User: A tryptophan sits on a helix of this target, a Rus-A like endodeoxyribonuclease, facing a 91-residue minibinder.

Target sequence: MTVTLSWPDKRLSPNARQHRLAVAPIRKSARTEAMWACKAAGMSFPHLRDTGLHLRITFNPPDRRRRDIDNMLASIKSQLDGIADVIGVDDSRWDLTLIRGPVVKGGCVVVEVVEDRKYVPLRGVIS

Starting binder: SEEARREREALTRELRELFRQMREAVRAFRREASMEKLQRFALLYLRANEALNRLADVDGVDLRAVERLRREKERISREMMRAYDRWMRSQ

Predicted starting complex, target first:
Amino acid sequence: MTVTLSWPDKRLSPNARQHRLAVAPIRKSARTEAMWACKAAGMSFPHLRDTGLHLRITFNPPDRRRRDIDNMLASIKSQLDGIADVIGVDDSRWDLTLIRGPVVKGGCVVVEVVEDRKYVPLRGVIS
Amino acid sequence: SEEARREREALTRELRELFRQMREAVRAFRREASMEKLQRFALLYLRANEALNRLADVDGVDLRAVERLRREKERISREMMRAYDRWMRSQ
């Protein structure tokens, strides 16, 4: 299951120098948009995993400017909160794989739920 | 310029049509709730959000008007979320 998010507003960057009250509406909007993106993809009633979730996050920036991956992750905190609202698994229980993707016009962030719920017993191998 | 004015007007019309469809989707969901109707609303919301972002970038746009439209979008979103929450509690 994959959700594509808008590239985060530059004011959500940890390097941005914005007044906390000025940023709050931007954070709320990012969270709401992410929640609806999940619902549009058909994520209506998430179920809990025994060990939490594994998310693969690919950052497709809008240009070739240098960007630290930890700063990009921090910039999408509100969007990840919106995903958490839908899935119902606290982000303290998430495992993350972070990937630098290609430059795309306008940028985007692709979040994939990596399903690590199945193992296949090696019955045929043991014989 | 005249091209910018026409673009602003076209996007504003698109947004008002999207808002009408969003409100209609809320009413349809209230009459008979379903996940399909929720997903339809979600798609309309995302289209409205994209149109607002485009409008905000057009030369000569009145940013106060853009913010008013953004607030209306969020108001309709809250109506759907309340309807959804009620439906979930009734299940």

What are we judging swaps by?

Model: Structures and effects on binding all come from computation, with no experiment behind them. The tryptophan is target W36, and the binder's second and third helices meet around it. Each candidate makes swaps in the working design, the best binder so far.

User: Does N49R/S77V cost us anything in binding?

Model: Yes, a great deal of predicted binding is lost. Binder N49 hydrogen-bonds to target E33, and binder S77 to target W36. Valine cannot make that bond and arginine is much longer than asparagine, but without a reliable pose, neither can be singled out.

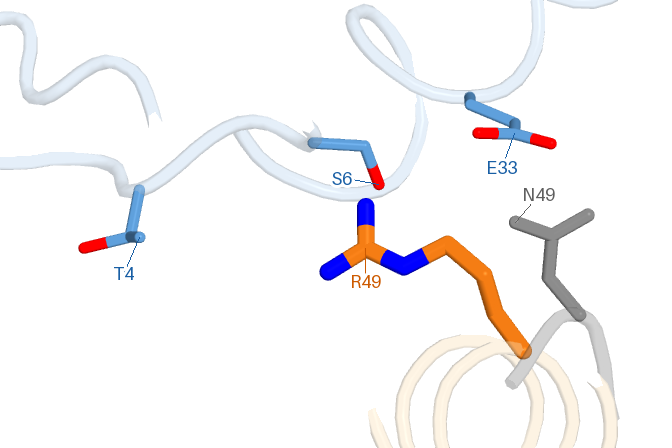
N49R near target T4, S6 and E33, with the old side chain gray, the new one orange and target residues blue. Dashes in these pictures mark polar contacts in a single prediction; only those that persist from model to model count as bonds in the text.

User: Would F41H/E74T be a step backward?

Model: Yes, modelled binding worsens sharply, and the binder's placement becomes uncertain. Binder F41 packs against target W36, while binder E74 grazes target S29 and T32. A more polar ring may suit the tryptophan poorly, though either swap could be responsible.

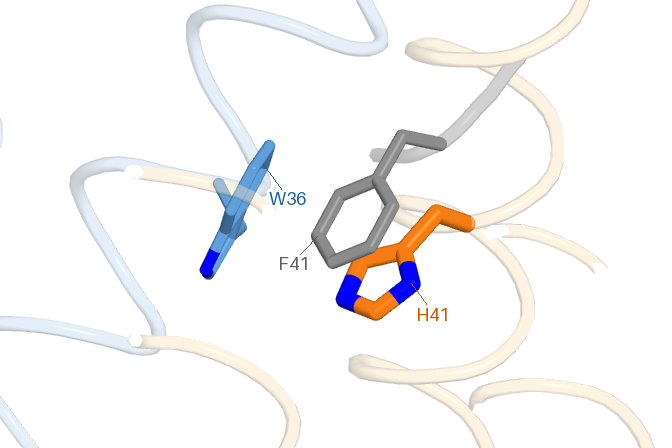
F41H beside target W36.

User: Is L38K/L43F expected to enhance or reduce affinity?

Model: It is expected to reduce it greatly. Binder L38 rests against target W36 and K39, whereas lysine only hydrogen-bonds to the K39 backbone. Phenylalanine loses the contact L43 makes with target A40. New contacts elsewhere apparently fail to make up for the lost packing.

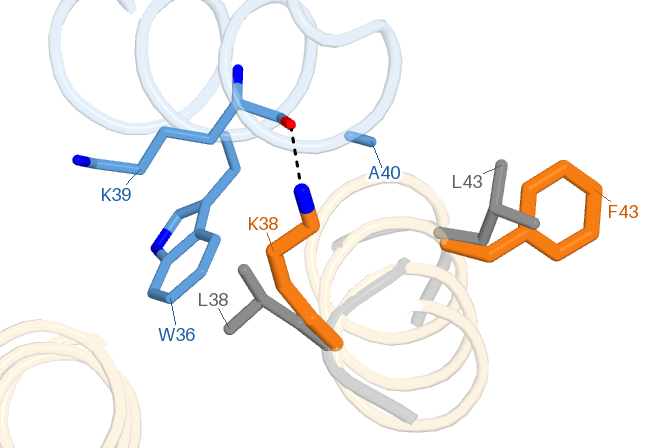
L38K/L43F with target W36, K39 and A40, the old binder overlaid on the new pose.

User: Do we lose any binding with M80F?

Model: Yes, predicted binding drops. Both side chains lie against target W36, so the contacts leave this unexplained.

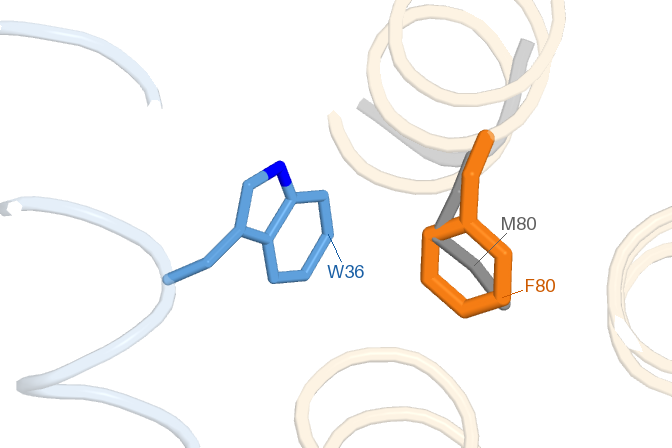
M80F beside target W36.

User: Would L38Q/L43E set the binder back?

Model: No, in the model it is more like standing still. Glutamine keeps the packing on target W36 and K39. Glutamate only brushes target A40, but binder Q39 gains a hydrogen bond to that residue's backbone. Neither leucine seems essential, though the working design keeps both.

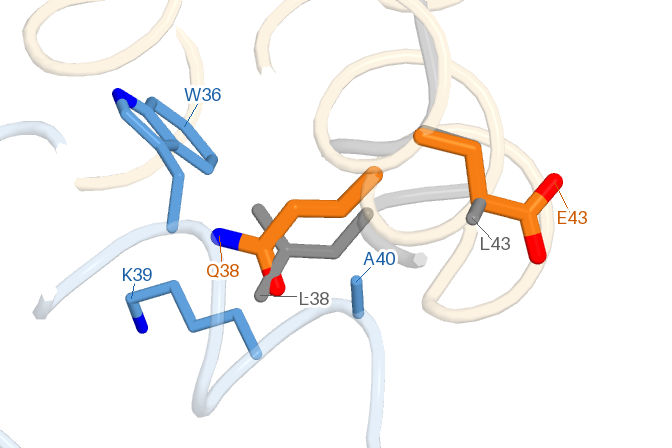
L38Q/L43E with target W36, K39 and A40.

User: Should L43Y/E74N raise or lower affinity?

Model: It is expected to lower it greatly. Neither new side chain holds a steady contact, so the packing on target A40 and the light touch on target S29 and T32 both go.

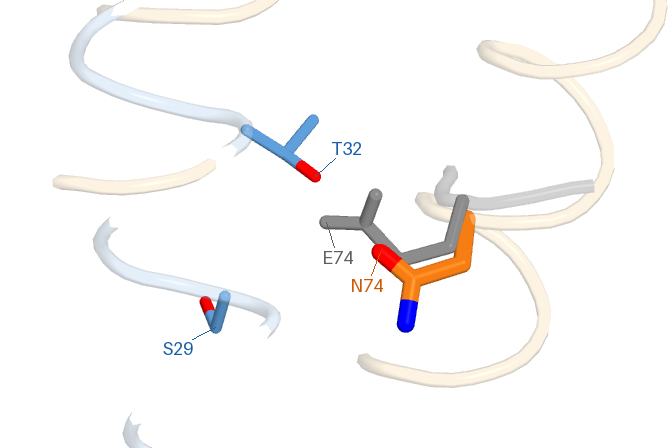
E74N near target S29 and T32.

User: Does L38A/S77G cost us binding?

Model: Yes, the predicted loss is large, and no dependable pose emerges. Both swaps trim side chains that touch target W36, and glycine may also loosen the third helix.

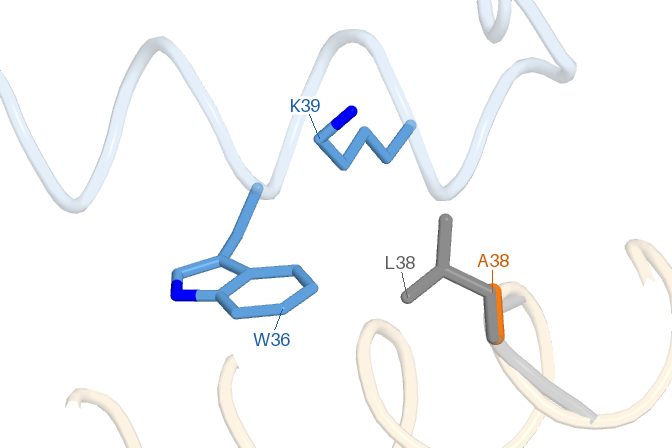
L38A near target W36 and K39, the variant overlaid on the earlier pose.

User: Would L38E/S77A be a step backward?

Model: No, modelled binding stays about level. Glutamate leaves target W36 but forms a salt bridge with target K39. Alanine gives up the hydrogen bond to W36, while binder K73 gains a salt bridge with target E33. These gains may offset the losses, but the swaps are not carried forward.

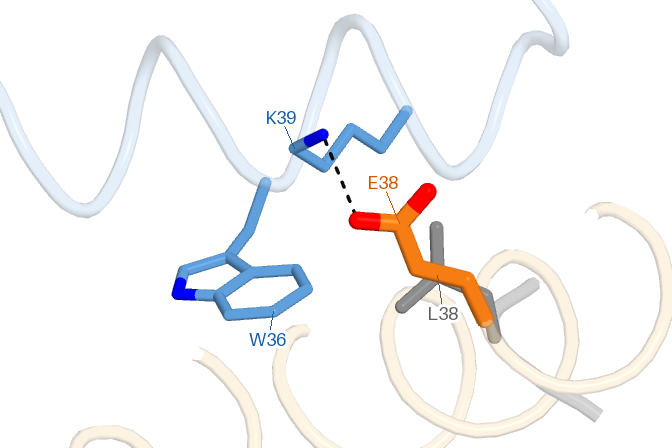
L38E with target W36 and K39.

User: Is E74N alone expected to enhance or reduce affinity?

Model: It is expected to reduce it. The shorter side chain loses touch with target S29 and T32, so even that faint contact may matter. The drop is smaller than with L43Y/E74N, suggesting that the tyrosine adds a penalty there.

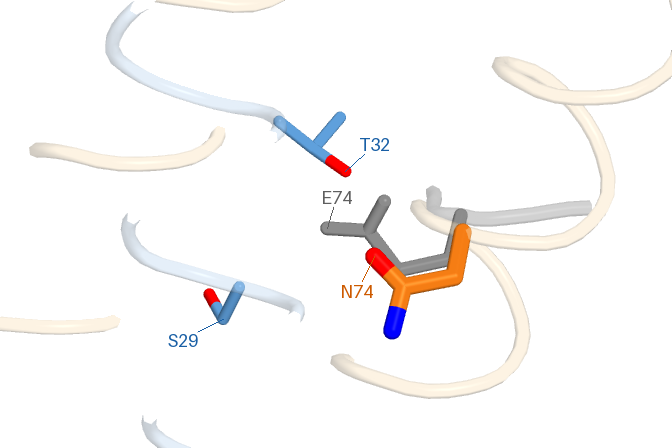
E74N near target S29 and T32.

User: Is there a binding cost to Y45F/M80D?

Model: No, it gains a lot of predicted binding and becomes the working design. Phenylalanine covers target T32, E33 and W36 as tyrosine does, and aspartate, like methionine, lies against W36. Binder M35 and Q39 take over contact with target A40 from binder A42 and L43. The binder may sit better overall, but neither swap can be credited alone.

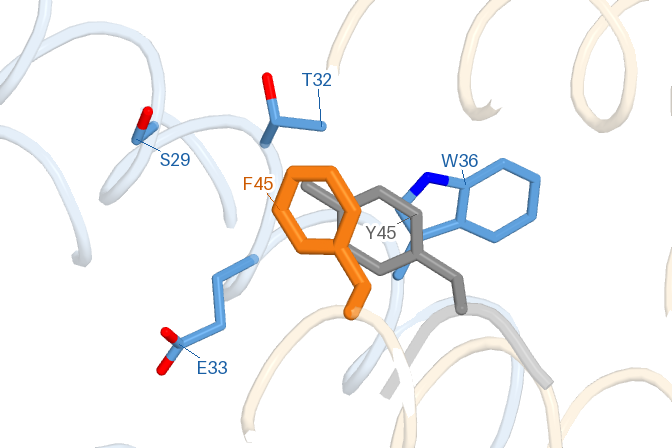
Y45F with target S29, T32, E33 and W36.

User: Would F41W/S77N set us back?

Model: Yes, modelled binding worsens severely, with no trustworthy pose. Both swaps enlarge side chains touching target W36, so crowding is plausible at either position.

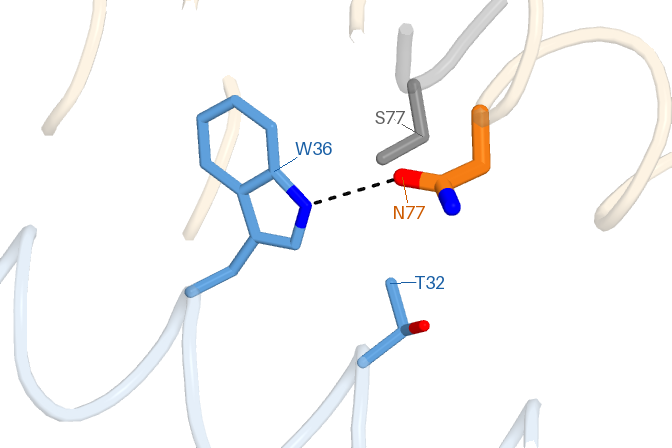
S77N near target T32 and W36.

User: Should F45R strengthen or weaken binding?

Model: It is expected to weaken it greatly. Arginine forms a salt bridge with target E33 and still touches W36, but loses T32. Binder A42 also comes away from W36. An aromatic ring probably fills this spot better than a flexible, charged chain.

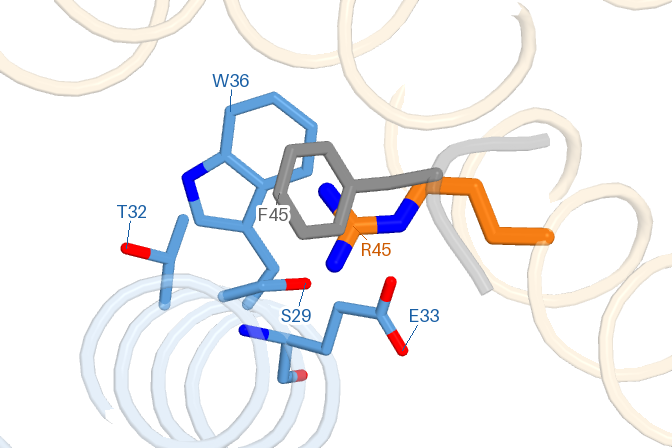
F45R with target S29, T32, E33 and W36.

User: Does going back with F45Y cost anything?

Model: No, predicted binding holds. Tyrosine packs on the same target residues, though binder E74 loses a hydrogen bond to target T32. Dropping the hydroxyl therefore seems insufficient to explain the earlier gain. F45 stays.

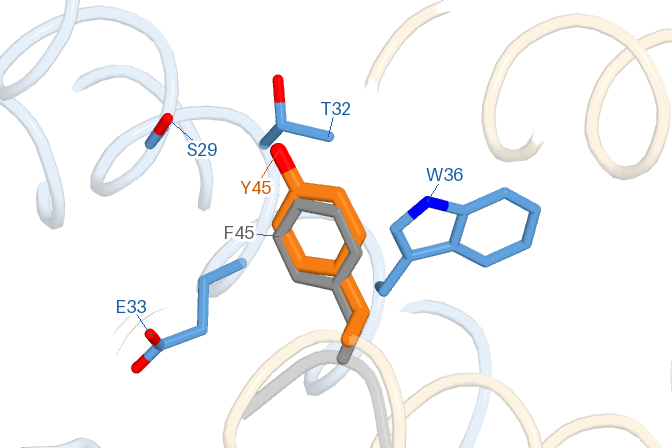
F45Y with target S29, T32, E33 and W36.

User: Would L38S be a step backward?

Model: No, the model has it roughly standing still. Serine trades packing on target W36, K39 and A40 for hydrogen bonds to K39. The binder shifts, bringing its M35 and Q39 against target G42, which may compensate. L38 stays.

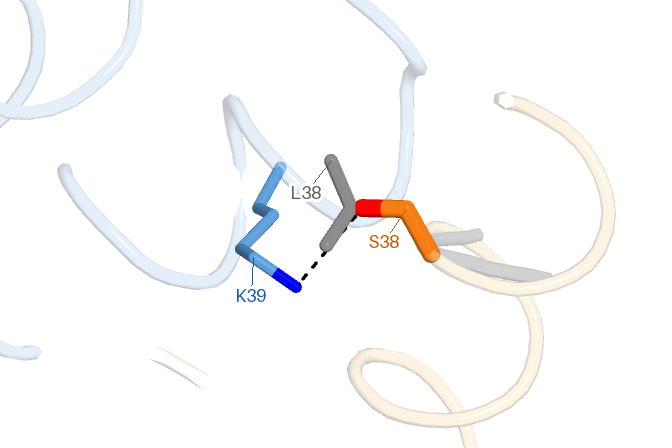
L38S with target K39, the old binder overlaid on the new pose.

User: Is A42L expected to enhance or reduce affinity?

Model: It is expected to reduce it drastically, and the complex cannot be modelled reliably. Binder A42 sits directly against target W36, probably with no room for leucine.

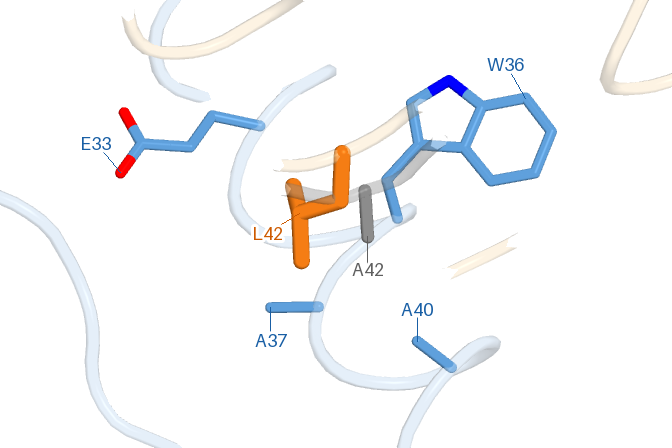
A42L near target E33, W36, A37 and A40.

User: Do we give up any binding with L46K?

Model: No, it gains predicted binding and joins the working design. Lysine packs against target E33, as leucine does. Its positive charge may complement that glutamate, although no salt bridge appears.

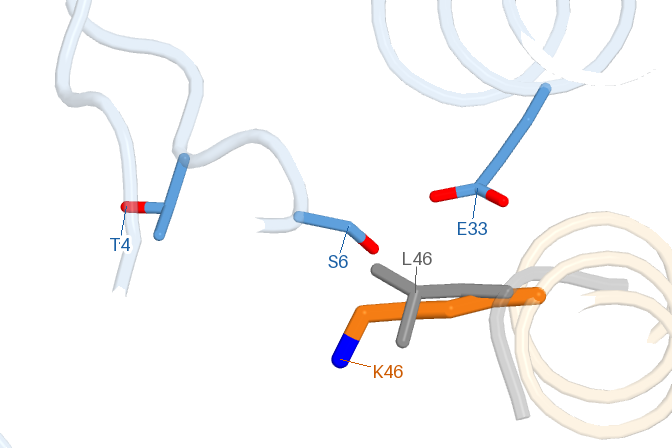
L46K near target T4, S6 and E33.

User: Would F41W alone be a step backward?

Model: No, modelled binding is about unchanged, so F41 stays. The larger ring still packs on target W36. The binder picks up contacts with target S6 and loses hydrogen bonds to target D9, S29 and T32. This points to S77N as the likelier problem in F41W/S77N, though that pair lacks K46.

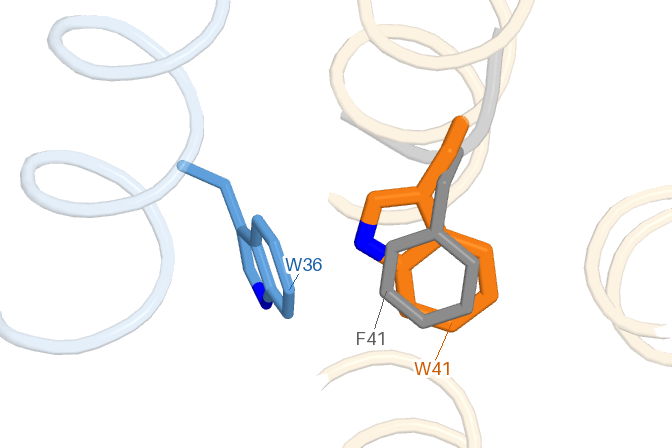
F41W beside target W36.

User: Should S77T raise or lower affinity?

Model: It is expected to lower it greatly. Threonine has a hydroxyl too, yet loses the hydrogen bond to target W36 and only skims it and T32. Binder N53, D57 and E74 also lose polar contacts with target D9, R11 and T32, respectively. The extra methyl group may disturb a tight fit.

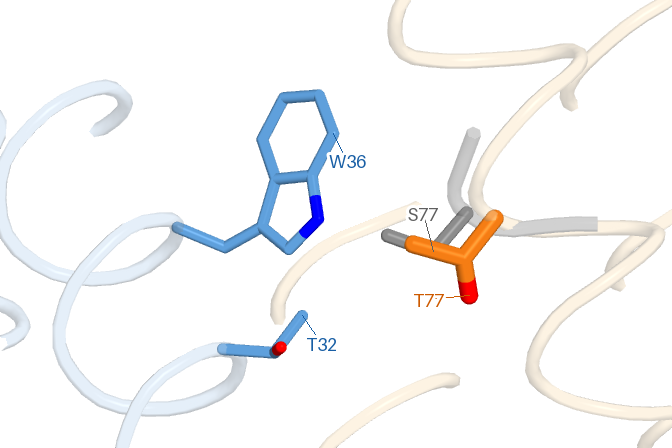
S77T near target T32 and W36.

User: Does going back with D80M cost us binding?

Model: No, predicted binding holds, and D80 stays. Methionine also lies against target W36. Binder E50 gains a hydrogen bond to target S6, while binder E74 loses packing on target K28 and T32. Neither half of Y45F/M80D looks essential when undone singly, so that gain remains unexplained.

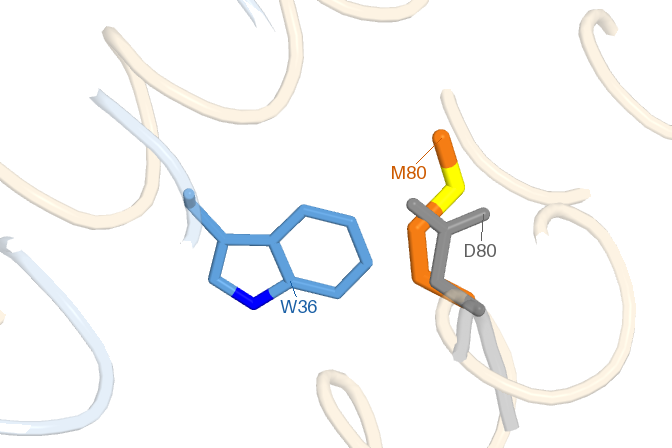
D80M beside target W36.

User: Which design comes out best overall?

Model: The one carrying Y45F/L46K/M80D, which is predicted to bind far better than the start, with a confidently modelled interface.

Final binder: SEEARREREALTRELRELFRQMREAVRAFRREASMEKLQRFALLFKRANEALNRLADVDGVDLRAVERLRREKERISREDMRAYDRWMRSQ

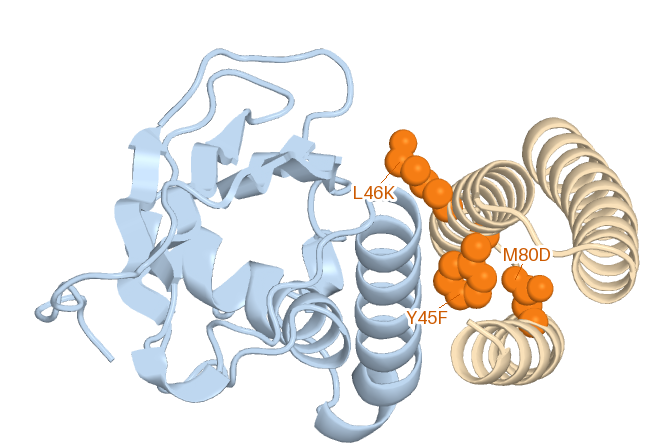
The final complex, with the target pale blue, the binder pale orange and side chains that differ from the start as orange spheres.

User: What does this target want from a binder?

Model: The predictions favor a close fit around target W36, built from binder positions 38, 41, 42, 45, 77, 80 and 81. They favor phenylalanine or tryptophan at 41, phenylalanine or tyrosine at 45, and small residues at 42 and 77. Serine at 77 hydrogen-bonds to the tryptophan, though alanine is tolerated alongside L38E. Position 80 accepts aspartate or methionine, and 38 can take several polar side chains.

Around that core, they favor lysine at 46, beside target E33, and glutamate at 74, reaching target T32. The final model also has binder N49 bonding to target S29 and E33, binder N53 to target D9, and binder D57 pairing with target K10 and R11, though none of these is tested alone.

They disfavor added bulk at 42 or 77, arginine at 45, phenylalanine at 80 and asparagine at 74. Aromatic residues at 43 also look unfavorable, although that evidence comes only from paired swaps.